# An antibody Fv against a contact-dependent growth inhibition immunity protein

The binder covers a mostly helical surface of the target, a contact-dependent growth inhibition system immunity protein from Enterobacterales, where aromatic side chains lie among acidic ones and asparagines. All structures and binding outcomes here come from computation, not measurement.

Target sequence: MDADMSKLCEMDNLVVAYFGQDCDIFDPDMDFDNLLNEYLATSHPFNLRMLLANIQEFEQDPDGLAIFSERYKHDFWPDRWDMTAEQWIGIVKERVINNLHTNGHSSELSHF

Starting design: VH: QVQLQQSGPGLVKPSGTLSLTCAVSGAPMNSDQRYSWVRQSPGRGLEWIGGIFVTGSAYYSPSLKSRVTMSVDQPKNQFSLHLTSVTAADTAVYYCARVAGGDFYWGQGTLVTVSS VL: DIQLTQSPSSLSVSVGDRVTITCRASQAIYFNLAWYQQKPGKAPKLLLYAASYLESGVPSRFSGSGSGTDFTLTISSLQPEDFATYYCQHLGLLTFFGGGTKVEIK

Backbone model:
């Protein structure tokens, strides 16, 4: 079943474009911090706010981790960084929030 | 306010090495910002060369990767570009930039001419 | 890797014209496409991010659309200050620029 490209969320961008199966072409060491630093540097504050909203949606659903794992089952394996999906999401959330505070975009955090 | 000031020679001989430095002022270099080099020529427009983090981790344009090196000197709050084996095709205005929040914050630009 | 192909390479237009510039990516980049405006002697200025969202302070006559591989920048009614060169850009692990579109006032 083809995904509807008009409904792409920011989590798709982070997972597929930065942490997807091809990330070793760009960072042979597959370092979590390097990949996340690239995402944080290259993403507009609006994109980071959208990501926080996507994370909130997963967190509010009792089945959210299962939905996340099923959506990305072919693109993403967080055990490559000795993490579960829940741990990975939690670290990403913390880093995005800290980035928005540090770079003077705290207004993007008003609903989170 | 963070500002970028470029330095380096504007003339390089063919087969030589192009070397430029960008000084960051106003704040220490930030670990979650990318420090990049971009060049612009009339025939090719804007061309990204590479980016580096203060950790020393660097990513380079695939077309230039074999000839390019970037480095960071944190004590001096500077980052640098080295491009080897230059030809006339490397003549361009070279910009350093700080990449943060999905945007580029540009230095003043340096015209580098590759000529005998 | 990713190549961005802009069309046209130049335009000659009049004030008030609707201008459309296209950018095609050689592979899917989702909505990770920005548009920049550059005037002579100046560094490029961000106009749109994430394909369709206006940067703060950018006039509403600018709009963008597209996702995946095909993207469009539209100026609904060209103003004299819009004479410039426009670049699409993919910003991710690596950075790629389109070849540019020079918009000249007829």

HC and LC mark the binder's heavy and light chains, and unmarked residues are the target's. Numbering is sequential along each chain. Every variant is made from, and compared with, the working design, the best so far.

## Around Phe26 and Glu38

HC Tyr59, in CDR-H2, rests against Phe26, Asp27 and Glu38 and hydrogen-bonds to Asp27. With phenylalanine in its place, does the binder hold on more firmly?

Prediction: No, about as firmly as before. The ring now meets Met30 and Glu38, so the hydroxyl's bond seems dispensable. Tyrosine stays.

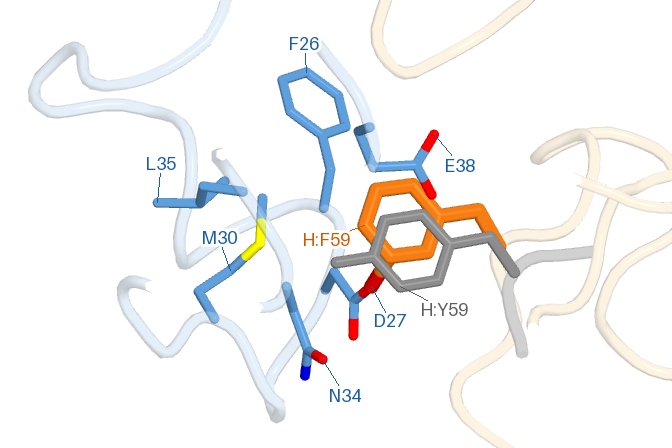
Phenylalanine in place of HC Tyr59 near Phe26, Asp27, Met30 and Glu38, with the old side chain gray, the new orange and the target blue. Here and below, any dashes link polar atoms that lie close in one sampled model; some don't hold up in repeat predictions, and the text doesn't count them.

LC Leu93, in CDR-L3, lies against Tyr18, Phe26, Leu35 and Glu38. Is isoleucine in its place an upgrade or a downgrade?

Prediction: An upgrade, and it enters the working design. Isoleucine keeps these neighbours except Leu35, while HC Asp32 gains a salt bridge to Arg95. The local contacts do not explain the improvement.

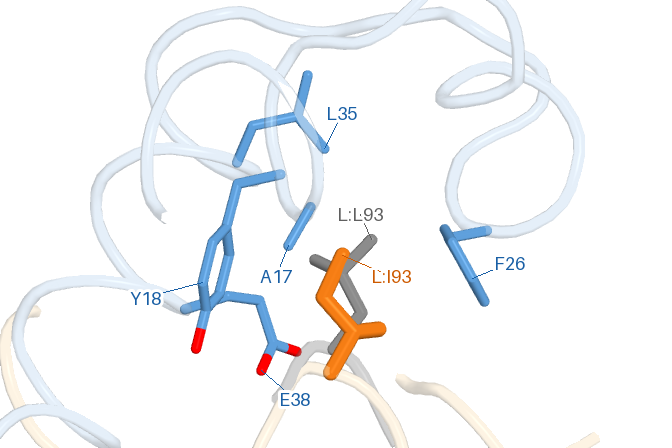
Isoleucine in place of LC Leu93, with Tyr18, Phe26, Leu35 and Glu38.

HC Phe53, in CDR-H2, covers Asn37, Glu38 and Ala41, while LC Gly92, in CDR-L3, grazes Tyr18, Glu38 and Thr42. Do arginine in place of HC Phe53 and serine in place of LC Gly92 gain binding?

Prediction: No, they lose binding and are dropped. Arginine reaches Asn34 and pairs with Glu38, serine meets Tyr18, and the Arg95 salt bridge disappears. A charge may be a poor trade for the ring's broad coverage, though serine could also be responsible.

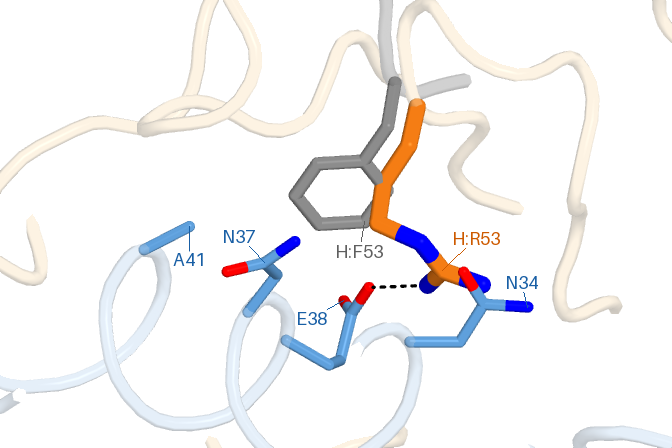
Arginine in place of HC Phe53, with Asn34, Asn37, Glu38 and Ala41.

## CDR-H3 and neighbouring loops

HC Val99, in CDR-H3, only brushes Ala41. Does methionine in its place retain less affinity than the working design?

Prediction: Yes, it retains less, so valine stays. Methionine presses against Ala41 and Thr42, but HC Gly102 loses its backbone hydrogen bond to Ser43. The longer side chain may displace the loop.

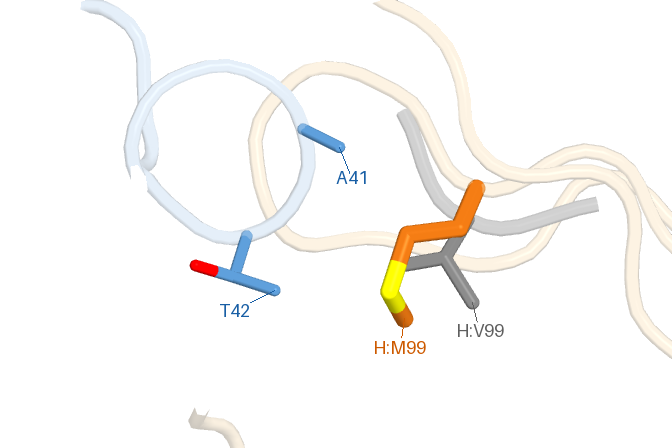
Methionine in place of HC Val99, with Ala41 and Thr42.

HC Gln33, in CDR-H1, lightly touches Ala41 and Asn103, and HC Tyr59 lies against Phe26, Asp27 and Glu38. With alanine in place of HC Gln33 and arginine in place of HC Tyr59, does the variant bind less well?

Prediction: No, it binds better, and both are kept. Alanine just grazes Ala41. Arginine rests on Phe26 and Asp27, hydrogen-bonds to the Phe26 backbone and forms a salt bridge with Glu38. The Arg95 salt bridge and the bond from LC Asn32 to Asn13 are lost. A positive charge plausibly suits this acidic patch, but neither substitution is tested alone.

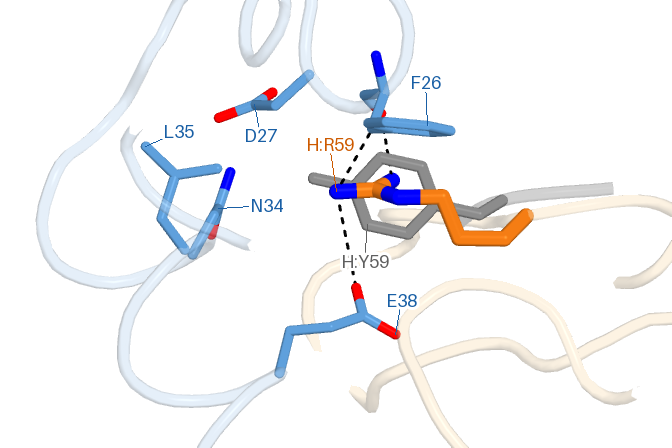
Arginine in place of HC Tyr59, with Phe26, Asp27 and Glu38.

HC Arg59 engages Phe26, Asp27 and Glu38, and LC Ile93 sits against Tyr18, Phe26 and Glu38. With isoleucine in place of HC Arg59 and tyrosine in place of LC Ile93, is binding stronger or weaker?

Prediction: Weaker, and neither is kept. Isoleucine scarcely reaches Phe26 and Glu38, while tyrosine adds Leu35 to its position's contacts. Lost reach at HC 59 is a plausible cause, as is crowding at LC 93.

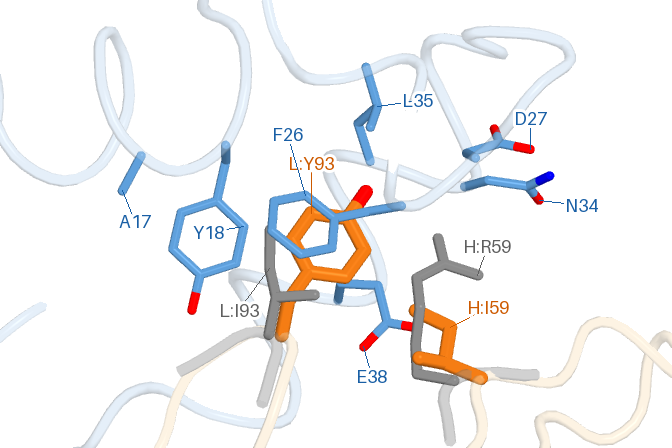
Isoleucine in place of HC Arg59 and tyrosine in place of LC Ile93, with Tyr18, Phe26, Asp27 and Glu38.

In CDR-H3, HC Ala100 skims Ala41, and HC Gly101 bonds to it backbone to backbone. With leucine in place of HC Ala100 and asparagine in place of HC Gly101, does the binder hold on more firmly?

Prediction: Yes, more firmly, and both join the working design. Leucine lies against Asn103. Asparagine keeps the Ala41 bond, meets Pro45, and hydrogen-bonds to Asn99 and the Leu40 backbone. HC Asn30 and HC Asp32 gain bonds to Asn103, though HC Gly102 loses its bond to Ser43. Together, the larger side chains seem to fill unused space and satisfy polar groups.

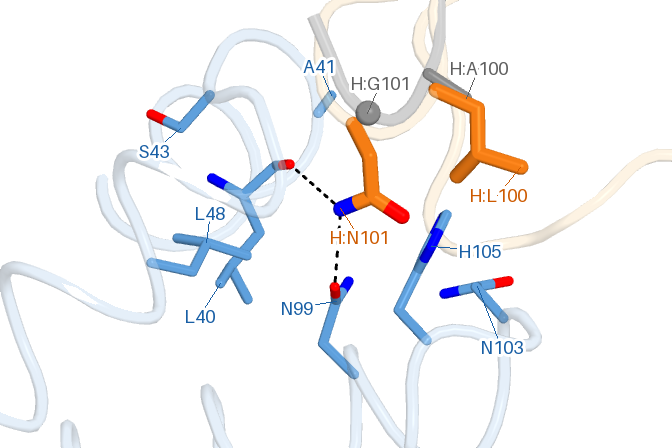
Leucine in place of HC Ala100 and asparagine in place of HC Gly101, with Leu40, Ala41, Asn99 and Asn103.

HC Asn101 now touches Leu40, Ala41, Pro45 and Asn99. Is histidine in its place an upgrade or a downgrade?

Prediction: Neither; a sideways move, so asparagine stays. Histidine keeps the Ala41 and Asn99 bonds and rests on Pro45, Asn99 and Asn103. That packing may offset losing the Leu40 bond and some light-chain contacts.

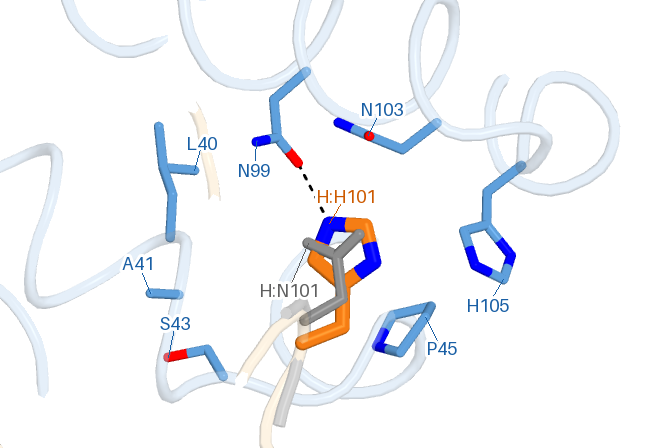
Histidine in place of HC Asn101, with Leu40, Ala41, Pro45, Asn99 and Asn103.

## The light-chain face and the heavy-chain flanks

HC Asn30, in CDR-H1, hydrogen-bonds to Asn103, and LC Tyr53, in CDR-L2, leans on Phe46. Do proline in place of HC Asn30 and phenylalanine in place of LC Tyr53 gain binding?

Prediction: No, binding is neutral, and neither is adopted. Phenylalanine still meets Phe46, suggesting that the ring suffices. Proline makes no lasting contact, but HC Ser31 bonds to Asn37 and HC Asp32 shifts from Asn103 to Asn99 and Leu40, perhaps compensating.

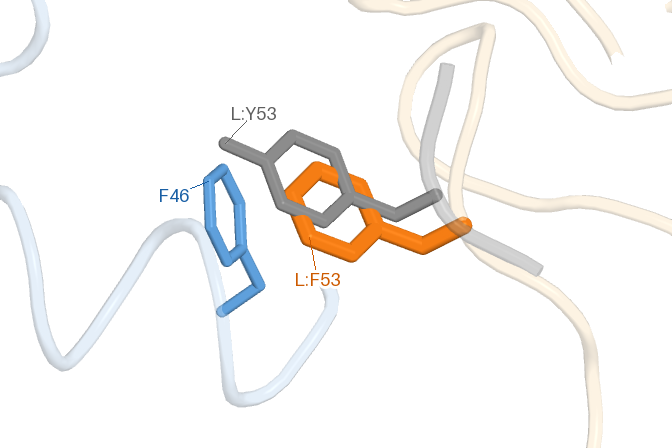
Phenylalanine in place of LC Tyr53, with Phe46.

LC Ile93 still contacts Tyr18, Phe26 and Glu38. Does restoring leucine in its place retain less affinity?

Prediction: No, it retains about the same, and isoleucine stays. Leucine meets Tyr18 and Glu38, HC Arg59 trades its Phe26 backbone bond for one to Asp29, and HC Ser57 bonds to Asn34. Isoleucine's earlier advantage apparently depends on its surroundings.

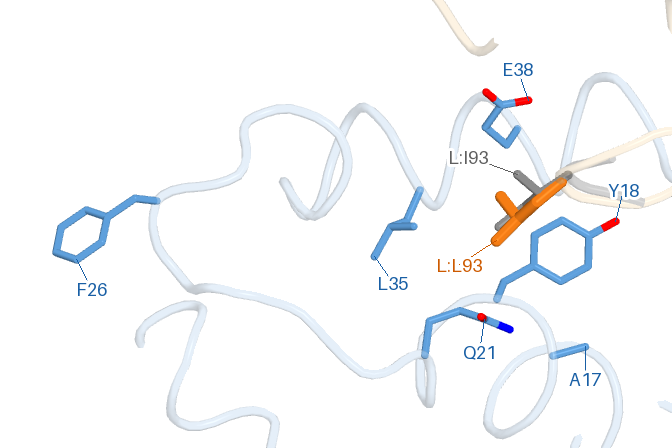
Leucine in place of LC Ile93, with Tyr18, Phe26 and Glu38.

LC Phe31, in CDR-L1, rests on Leu8 and Met50. With asparagine in its place, does the variant bind less well?

Prediction: No, about as well; phenylalanine stays. Asparagine only brushes Asn47, and LC Asn32 loses its bond to that residue. This hydrophobic contact seems to contribute little.

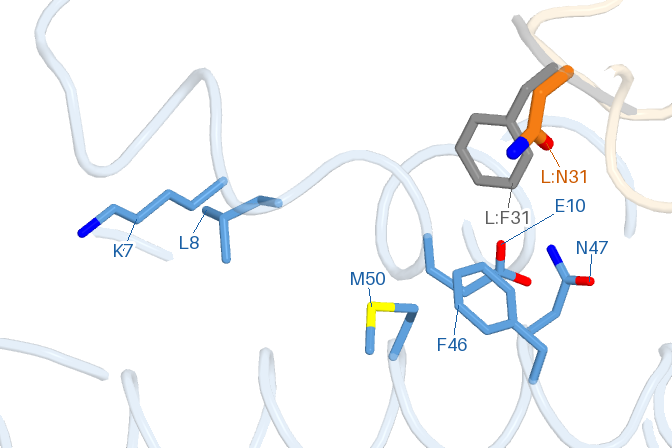
Asparagine in place of LC Phe31, with Leu8, Asn47 and Met50.

HC Ser57, in CDR-H2, grazes Asn34, while LC Phe31 covers Leu8 and Met50. With threonine in place of HC Ser57 and asparagine in place of LC Phe31, is binding stronger or weaker?

Prediction: Neither; about equal, so the working design stands. Threonine nestles against Asn34 and hydrogen-bonds to it, and asparagine takes over the Asn47 bond from LC Asn32. Such bonds may merely replace bonds to water.

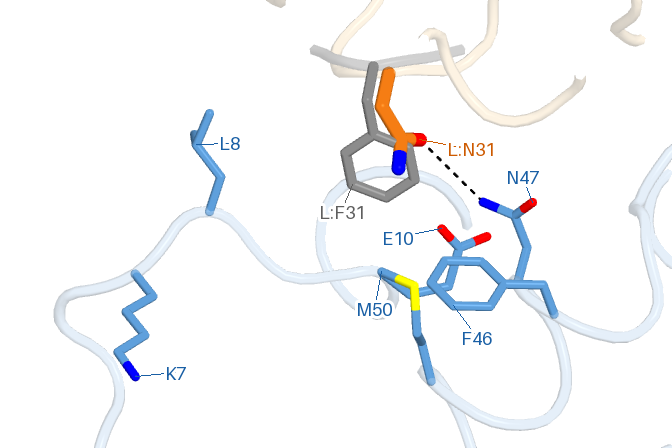
Asparagine in place of LC Phe31, with Leu8, Glu10, Asn47 and Met50.

LC Tyr30, in CDR-L1, touches Asp12, and LC Leu91, in CDR-L3, touches Thr42. With phenylalanine in place of LC Tyr30 and asparagine in place of LC Leu91, does the binder hold on more firmly?

Prediction: No, about as firmly, and neither is kept. Phenylalanine meets Asp12 and Asn13, and asparagine still meets Thr42. Similar shapes may be enough at both positions.

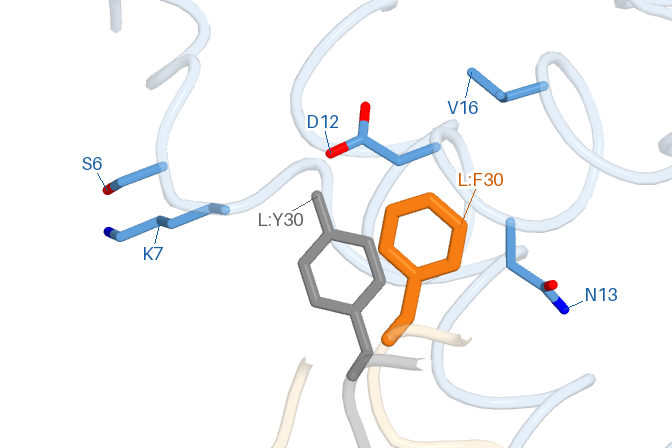
Phenylalanine in place of LC Tyr30, with Asp12 and Asn13.

HC Arg59 bonds to the Phe26 backbone and now forms salt bridges with Asp27 and Glu38; LC Phe31 lies on Leu8 and Met50. Are tyrosine in place of HC Arg59 and asparagine in place of LC Phe31 an upgrade or a downgrade?

Prediction: Neither; a sideways move, not carried forward. Tyrosine regains its original contacts, including the Asp27 bond, and asparagine skims Asn47. Since that asparagine is neutral alone, positive charge at HC 59 appears optional.

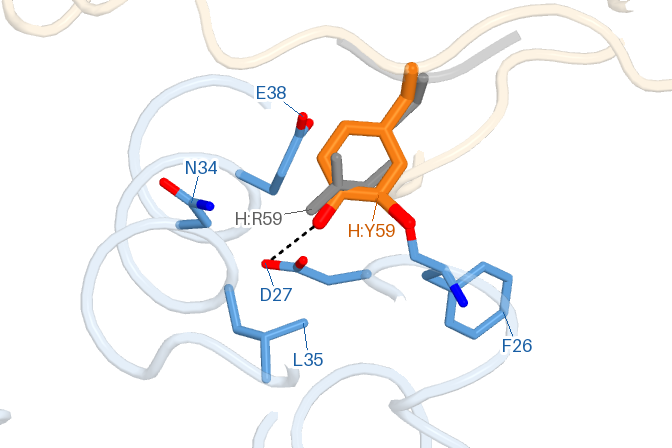
Tyrosine in place of HC Arg59, with Phe26, Asp27 and Glu38.

HC Asp32, in CDR-H1, hydrogen-bonds to Asn103. Does serine in its place gain binding?

Prediction: No, binding is neutral, and aspartate stays. Serine only grazes Ala41, Asn99 and Asn103, so the lost bond is probably worth little.

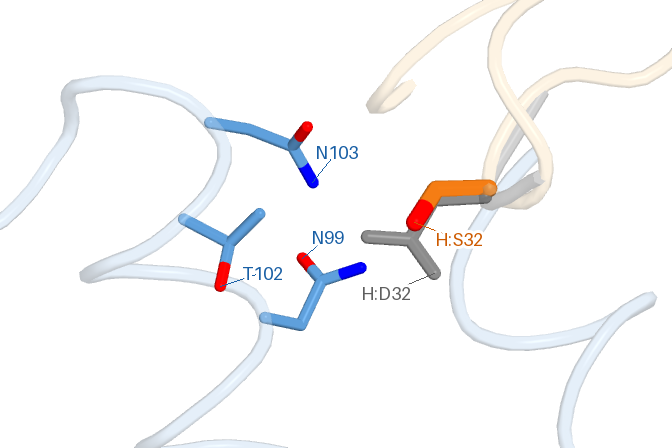
Serine in place of HC Asp32, with Asn99, Thr102 and Asn103.

## The whole interface

The best design carries HC Ala33, HC Arg59, HC Leu100, HC Asn101 and LC Ile93. It is predicted to bind far better than the start, with a confidently modelled interface.

Final design: VH: QVQLQQSGPGLVKPSGTLSLTCAVSGAPMNSDARYSWVRQSPGRGLEWIGGIFVTGSARYSPSLKSRVTMSVDQPKNQFSLHLTSVTAADTAVYYCARVLNGDFYWGQGTLVTVSS VL: DIQLTQSPSSLSVSVGDRVTITCRASQAIYFNLAWYQQKPGKAPKLLLYAASYLESGVPSRFSGSGSGTDFTLTISSLQPEDFATYYCQHLGILTFFGGGTKVEIK

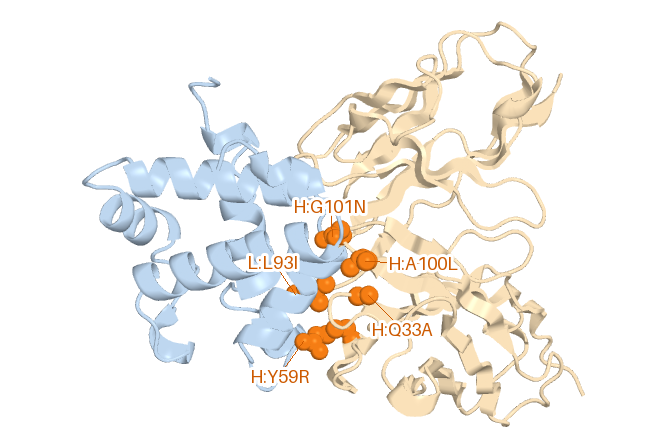
The final complex, with the target pale blue, the binder pale orange and side chains that differ from the start as orange spheres.

The predictions favor a CDR-H3 that bonds to the Ala41 backbone and reaches Asn99 and Asn103, with leucine at HC 100 and a polar asparagine or histidine at HC 101. Around Tyr18, Phe26 and Glu38, they favor isoleucine or leucine at LC 93 and a far-reaching arginine or aromatic at HC 59; the best design pairs arginine with alanine at HC 33. It also keeps HC Phe53 over Ala41, HC Arg34 paired with Glu38, and LC Tyr49 and LC Tyr53 against Phe46, though their individual worth is not isolated.

The predictions disfavor methionine at HC 99, arginine at HC 53 combined with serine at LC 92, and isoleucine at HC 59 combined with tyrosine at LC 93. They tolerate substitutions at HC 30, HC 32, LC 30 and LC 31, and an extra contact alone is no assurance of better predicted binding.